The target is a helix-turn-helix domain-containing protein from Alphaproteobacteria.

Target sequence: MDGAVARAVKLINDGALDAESVVSLAMRLGISSRHLARLFERYVGATPRQLAKTLRVQRAKRLLDAGGRTMTDIAFQAGFGSLRRFNAAFAEFYGRAPSSLRAKKNRG

Starting nanobody, numbered sequentially like the target: QVQLQESGGGLVQPGGSLRLSCAASGSLSNFYVTGWYRQPPGKQREWVATILINGFTNYADSVKGRFAISRDNAKNTVYLQMNDLKPEDTAVYYCNAIDDRGLSWGQGTQVTVSS

Here is the predicted structure of the unmutated complex.
């Protein structure tokens, strides 16, 4: 069962819950959604959806740091459904707008 | 895989404090999830606290307000600050971490709170 948790976390990080339900994710893992929720309580300490939101923002940050993309491209490539949702989630997690982190960050 | 090493356990009186450390052999910035678990004498391992890659933390009800999880990415170390310790907190404490390669566990450190 430890393998199922690690597999679920990897799939979520690769975007699984951006377009599909927790039930669908559990089916891909060969377990019930109730069992998946129990595994997340026991081994993660966050729900699959909470983790998905966290990882989606983290993907956006990596895209932002890499440069060369518009804010719209970053939002959709990270798995957000709209630029507005991207901006809101990013500000919630980082306390600043995504554009403010991009502007002329030439530190070592 | 990644190796995790706990330290900081010991014997403490009720009401006392301890700080546990979990040193990782790899970069903490690669771990989606790190957390602390404990196994009381004669019981199954139970979840204590979690810190996610973005800094979000969560706690079991039995430790909320008394324990605090944190991490130092520069030192590749996760901490559990345990305050107002009770005899019921007596257990072997384990840290874990989850990344692309899977779930890793430490070997554990004993915490004993004498009644």
């Amino acid at each position: 069962m430890d393998g199922a948790v690690a597999r679920a976390v990897k799939l979520i990080n690769d975007g699984a819950l951006d377009a599909e339900s927790v039930v669908s994710l559990a089916m891909r893992l060969g377990i019930s959604s109730r069992h998946l929720a129990r595994l997340f309580e026991r081994y993660v300490g966050a729900t699959p959806r909470q983790l998905a939101k966290t990882l989606r923002v983290q993907r956006a940050k990596r895209l932002l740091d890499a440069g060369g993309r518009t804010m719209t491209d970053i939002a959709f490539q990270a798995g957000f459904g709209s630029l507005r949702r991207f901006n809101a989630a990013f500000a919630e997690f980082y306390g600043r707008a995504p554009s403010s982190l991009r502007a002329k960050k030439n530190r070592g | 895989q990644v190796q995790l090493q706990e330290s900081g356990g010991g014997l403490v009186q009720p009401g006392g404090s301890l700080r546990l450390s979990c040193a990782a052999s790899g970069s903490l910035s690669n771990f989606y999830v790190t957390g602390w678990y404990r196994q009381p004498p004669g019981k199954q391992r139970e979840w204590v606290a979690t810190i996610l890659i973005n800094g979000f933390t969560n706690y079991a009800d039995s430790v909320k307000g008394r324990f605090a999880i944190s991490r130092d990415n520069a030192k590749n170390t996760v901490y559990l600050q345990m305050n107002d310790l009770k005899p019921e907190d007596t257990a072997v404490y384990y840290c874990n971490a989850i990344d692309d390669r899977g779930l890793s566990w430490g070997q554990g450190t004993q915490v004993t709170v004498s009644s």

All structures and outcomes here come from prediction rather than experiment.

Trial 1 makes the edit N54L in the nanobody's CDR2, where asparagine rests against target T54 and F93. Predicted affinity increases. Leucine keeps those contacts and also reaches target V57, Q58 and Y94, probably because this largely nonpolar patch suits a hydrocarbon side chain better than an amide. This design becomes the template, the running best on which further edits are made.

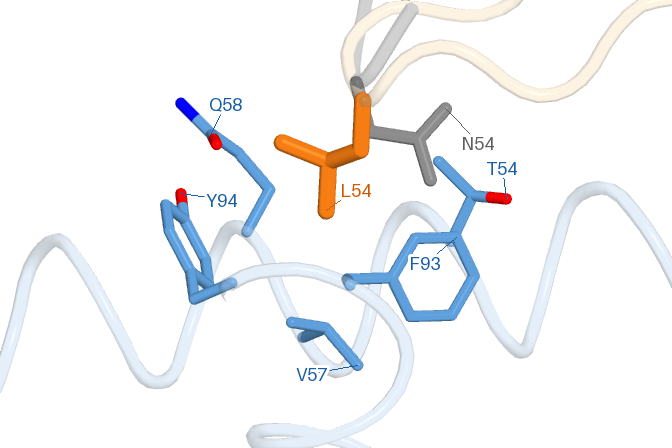
N54L beside target T54, V57, Q58, F93 and Y94, with the old side chain gray, the new one orange and target residues blue. The close-ups each come from a single predicted structure, whose polar contacts are dashed; the text follows the consensus of the predictions, so the two can differ.

Trial 2 combines T50S and L54F in CDR2. Binder T50 touches target V44 and G45 and hydrogen-bonds to the V44 backbone, while L54 occupies the patch just described. The calculation disfavors the pair. Serine keeps the hydrogen bond but loses the packing against V44. Phenylalanine touches the same residues as leucine, though binder L52 loses target L51. Either the missing methyl or the bulkier ring could be responsible.

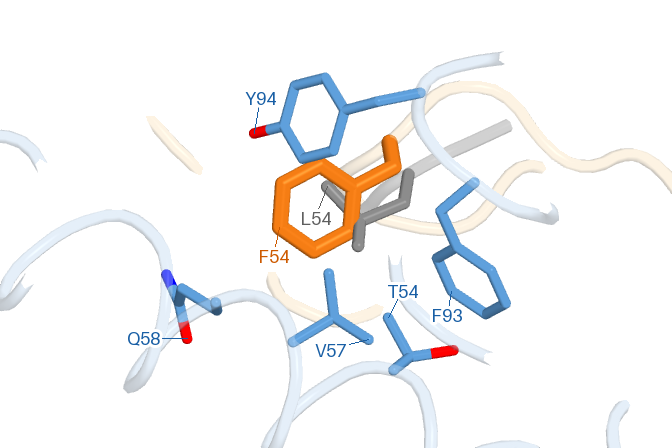
L54F with target T54, V57, Q58, F93 and Y94.

Trial 3 pairs L52I in CDR2 with D100T in CDR3. The leucine contacts target A46, L51 and T54, and the aspartate only grazes target K10 and N13. Predicted affinity decreases sharply. Isoleucine loses A46, and threonine just brushes K10. Branching closer to the backbone may fit poorly at position 52, although the two edits are not separated here.

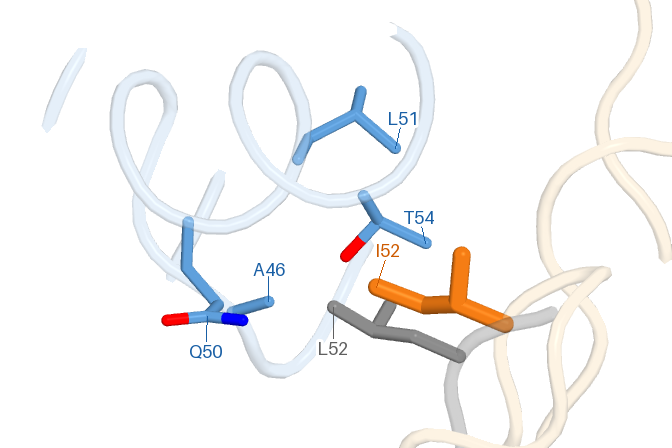
L52I with target A46, Q50, L51 and T54.

Trial 4 tries D100T with G102R, replacing the aspartate near target K10 and a CDR3 glycine that skims target A6. The predicted effect is positive, and both edits join the template. Threonine now packs against K10, while arginine remains marginal. Elsewhere, binder V33 gains target L51, and binder I98 gains target V5 and V44. The loop may settle more snugly, but neither edit can be credited alone.

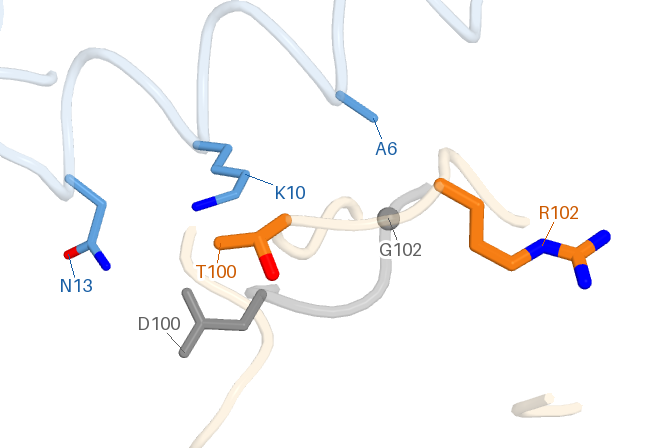
D100T and G102R with target A6, K10 and N13.

Trial 5 brings together L52R and I98L. Binder L52 lies against target A46, L51 and T54, and I98 in CDR3 against target V5, V9 and V44. The pair is computed to be strongly unfavorable, and no reliable binding pose emerges. Placing a charge on a mostly nonpolar surface is a plausible cause, though the change of shape at 98 may also matter.

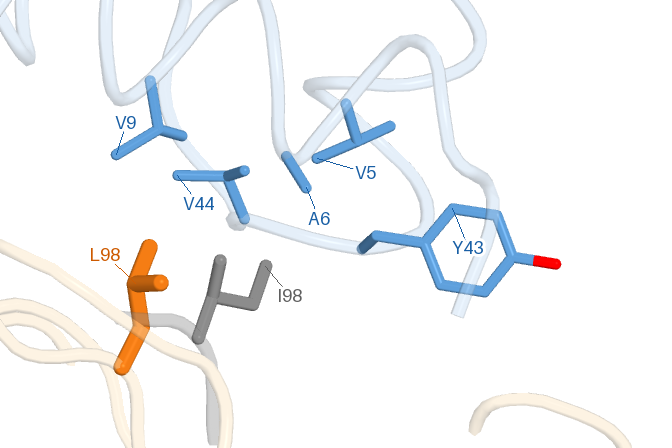
I98L with target V5, A6, V9, Y43 and V44.

Trial 6 tests L52V alone, shortening the side chain that spans target A46, L51 and T54. This is predicted to diminish binding greatly. Valine retains only T54, and binder T50 and I98 lose target G45 and V44, respectively. Being hydrophobic is apparently not enough here, and leucine's reach and shape seem to matter. That also makes L52I the likelier problem in trial 3.

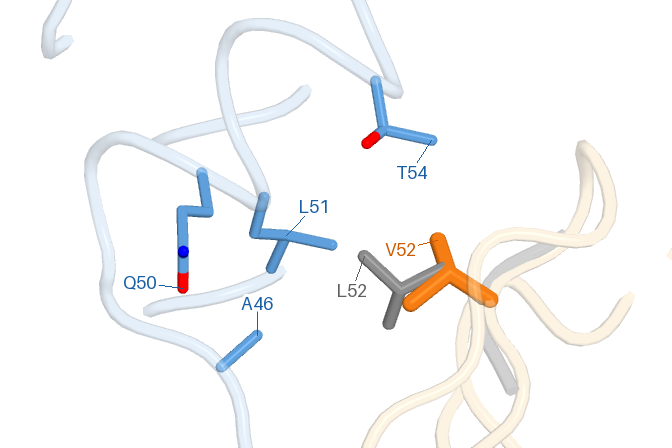
L52V with target A46, Q50, L51 and T54.

Trial 7 makes T50Y and N58L in CDR2, where the old side chains hydrogen-bond to the backbone of target V44 and G45, respectively. The predicted effect is strongly negative, with no dependable pose. Tyrosine may be too large for this close approach, and leucine's side chain cannot form a hydrogen bond.

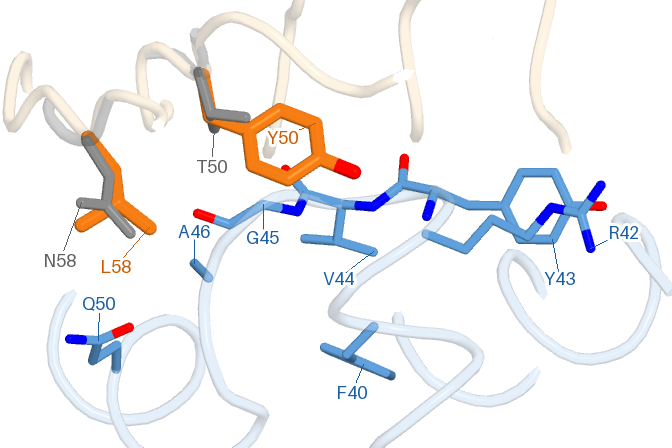
T50Y and N58L laid onto the template's pose, with target F40, R42, Y43, V44, G45, A46 and Q50.

Trial 8 introduces R101T at a CDR3 position that only brushes target A6. Predicted affinity is essentially unchanged, and the edit is not kept. Threonine is just as peripheral, which suggests that this side chain contributes little to the interface.

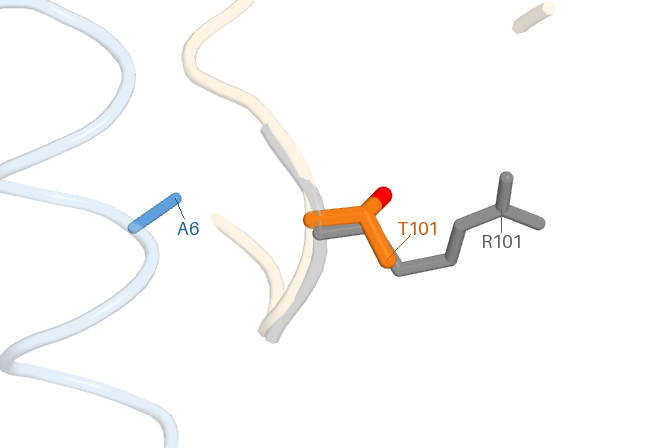
R101T with target A6.

Trial 9 combines I53P and G55D in CDR2. The isoleucine leans on target Q58, and the glycine has no lasting target contact. The calculation is indifferent, so the template stands. Proline trades Q58 for target L51, T54 and L55, while aspartate stays out of contact. Binder F56 gains target T54 and F93 as binder L54 loses T54, so the rearranged contacts may roughly cancel.

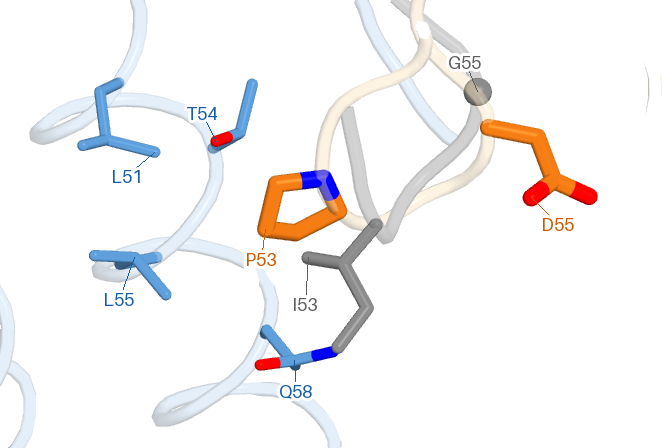
I53P and G55D with target L51, T54, L55 and Q58.

Trial 10 makes L103N in CDR3, where leucine touches target D2 and Y43. Predicted affinity falls steeply. Asparagine keeps D2 but loses Y43. Binder W105 also loses Y43, binder N96 loses its hydrogen bond to that residue's backbone, and binder I98 loses target V44. Leucine probably supports a whole cluster of contacts around the tyrosine.

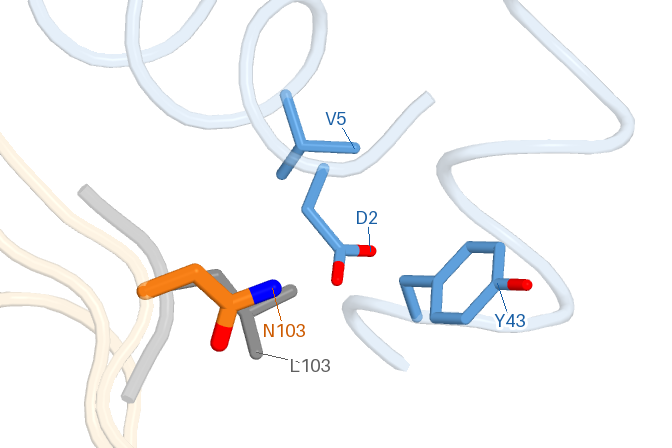
L103N with target D2, V5 and Y43.

Trial 11 is I98D, replacing the isoleucine that sits among target V5, V9 and V44. The calculation strongly disfavors it. The pose shifts, leaving aspartate against target G3 and A6, and binder Y32 loses target N13 and L55. Burying a carboxylate among valines is costly, which likely explains the move.

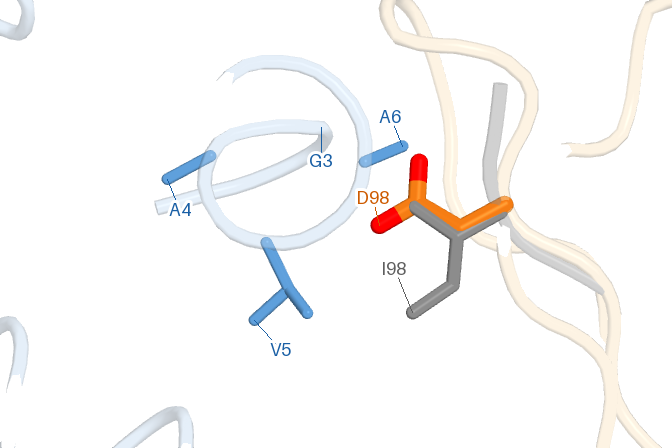
I98D with target G3, A4, V5 and A6, the old binder laid onto the new pose.

Trial 12 pairs I53L, at the contact with target Q58, with I98N, at the valine patch. The result is computed to be highly unfavorable, and the model finds no convincing pose. Given I98D, the polar residue at 98 is the stronger suspect, even without a charge, but I53L is not tested alone.

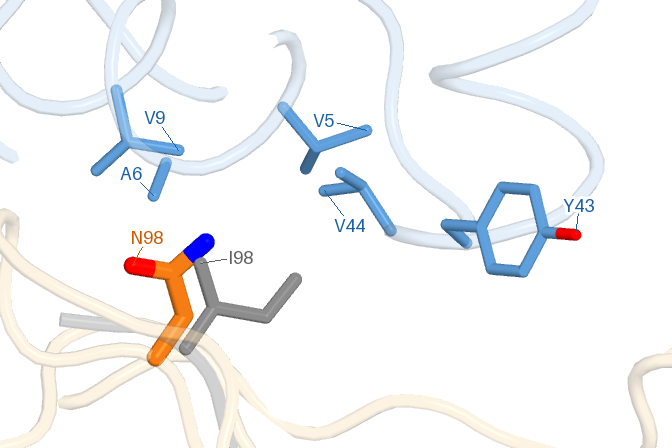
I98N with target V5, A6, V9, Y43 and V44.

Trial 13 makes V33Y in CDR1 and L103W in CDR3. The valine contacts target V44 and L51, and the leucine target D2 and Y43. These edits are predicted to diminish binding severely, and the pose becomes uncertain. One or both aromatic rings may overfill space that the smaller side chains fit.

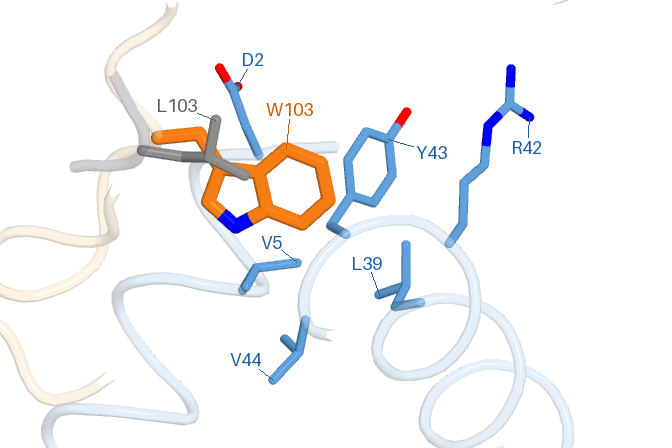
L103W laid onto the template's pose, with target D2, V5, L39, R42, Y43 and V44.

Trial 14 tries L52W and N58Y, replacing the leucine on target A46, L51 and T54 and the asparagine bonded to the target G45 backbone. Predicted affinity drops greatly, and no trustworthy complex forms in the model. Crowding is a likely reason, perhaps compounded by losing asparagine's hydrogen bond.

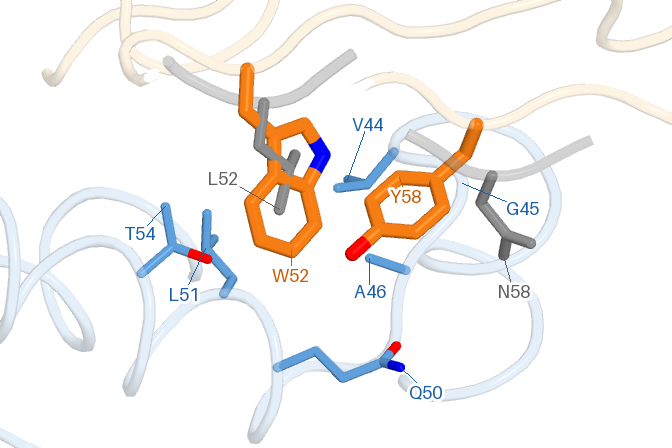
L52W and N58Y with target V44, G45, A46, Q50, L51 and T54.

Trial 15 combines L52F, on that same surface, with I53H, beside target Q58. The predicted effect is markedly negative. Both new residues keep their predecessors' partners, but binder V33, L54 and F56 lose target L51, T54 and Q50, respectively. The rings may hold their neighbors away from the target, so preserving a residue's own contacts need not preserve the interface.

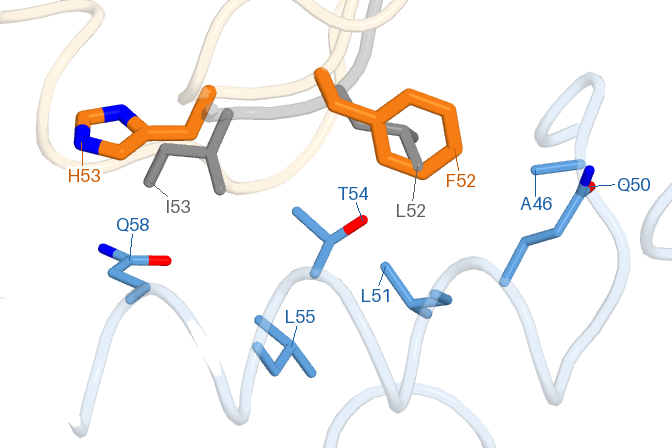
L52F and I53H with target A46, Q50, L51, T54, L55 and Q58.

Trial 16 makes N30G and Y32L in CDR1. The asparagine has no persistent contact, while the tyrosine lies against target V9, N13 and L55 and hydrogen-bonds to N13. The pair is predicted to boost binding and enters the template. Leucine keeps the packing without the hydrogen bond, and glycine stays out of contact. Binder T100 gains target N13, while binder V33 and I98 lose target L51 and V5. These contacts do not clearly explain the gain, which could come from leucine's fit or glycine's flexibility.

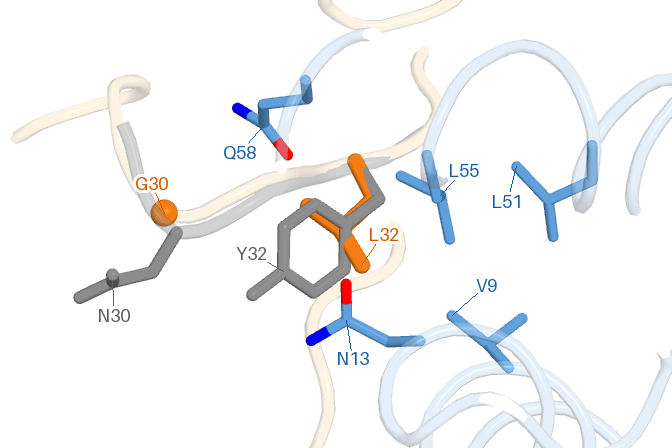
Y32L and N30G with target V9, N13, L51, L55 and Q58.

The best design overall carries N30G, Y32L, N54L, D100T and G102R. Its modelled interface is confident, and the calculation strongly favors it over the starting nanobody.

Final sequence: QVQLQESGGGLVQPGGSLRLSCAASGSLSGFLVTGWYRQPPGKQREWVATILILGFTNYADSVKGRFAISRDNAKNTVYLQMNDLKPEDTAVYYCNAIDTRRLSWGQGTQVTVSS

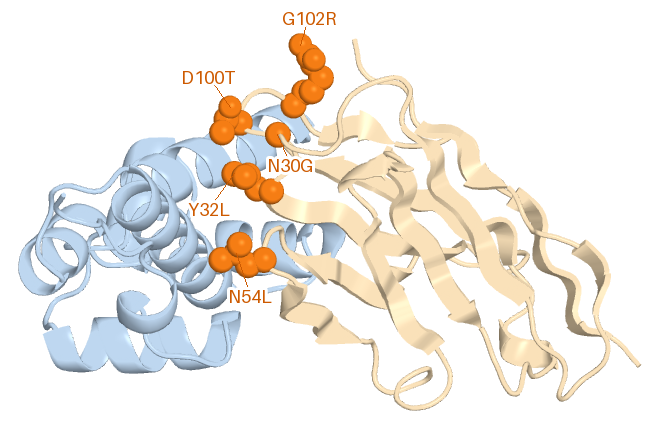
The final complex, with the target pale blue, the binder pale orange and side chains that differ from the start as orange spheres.

Against this target, the predictions favor medium-sized aliphatic side chains on the nonpolar helical surfaces. That means binder L52 on target A46, L51 and T54, binder L54 on the patch around target V57, F93 and Y94, binder I98 on target V9 and V44, and binder L103 on target V5 and Y43. Binder L32 and V33 fit the same pattern, though the evidence for them comes from paired edits.

The favored designs also keep hydrogen bonds to the target backbone at Y43, V44 and G45, supplied by binder Y37, T50, N58 and N96, with framework W47 and W105 packing alongside. Binder position 101 looks tolerant, and 53 and 55 accept at least one joint change.

The predictions argue most clearly against shortening L52 or putting polar residues at 98 or 103. Large aromatics at 33, 50, 52, 58 and 103 also look risky, although each was tried only with another edit.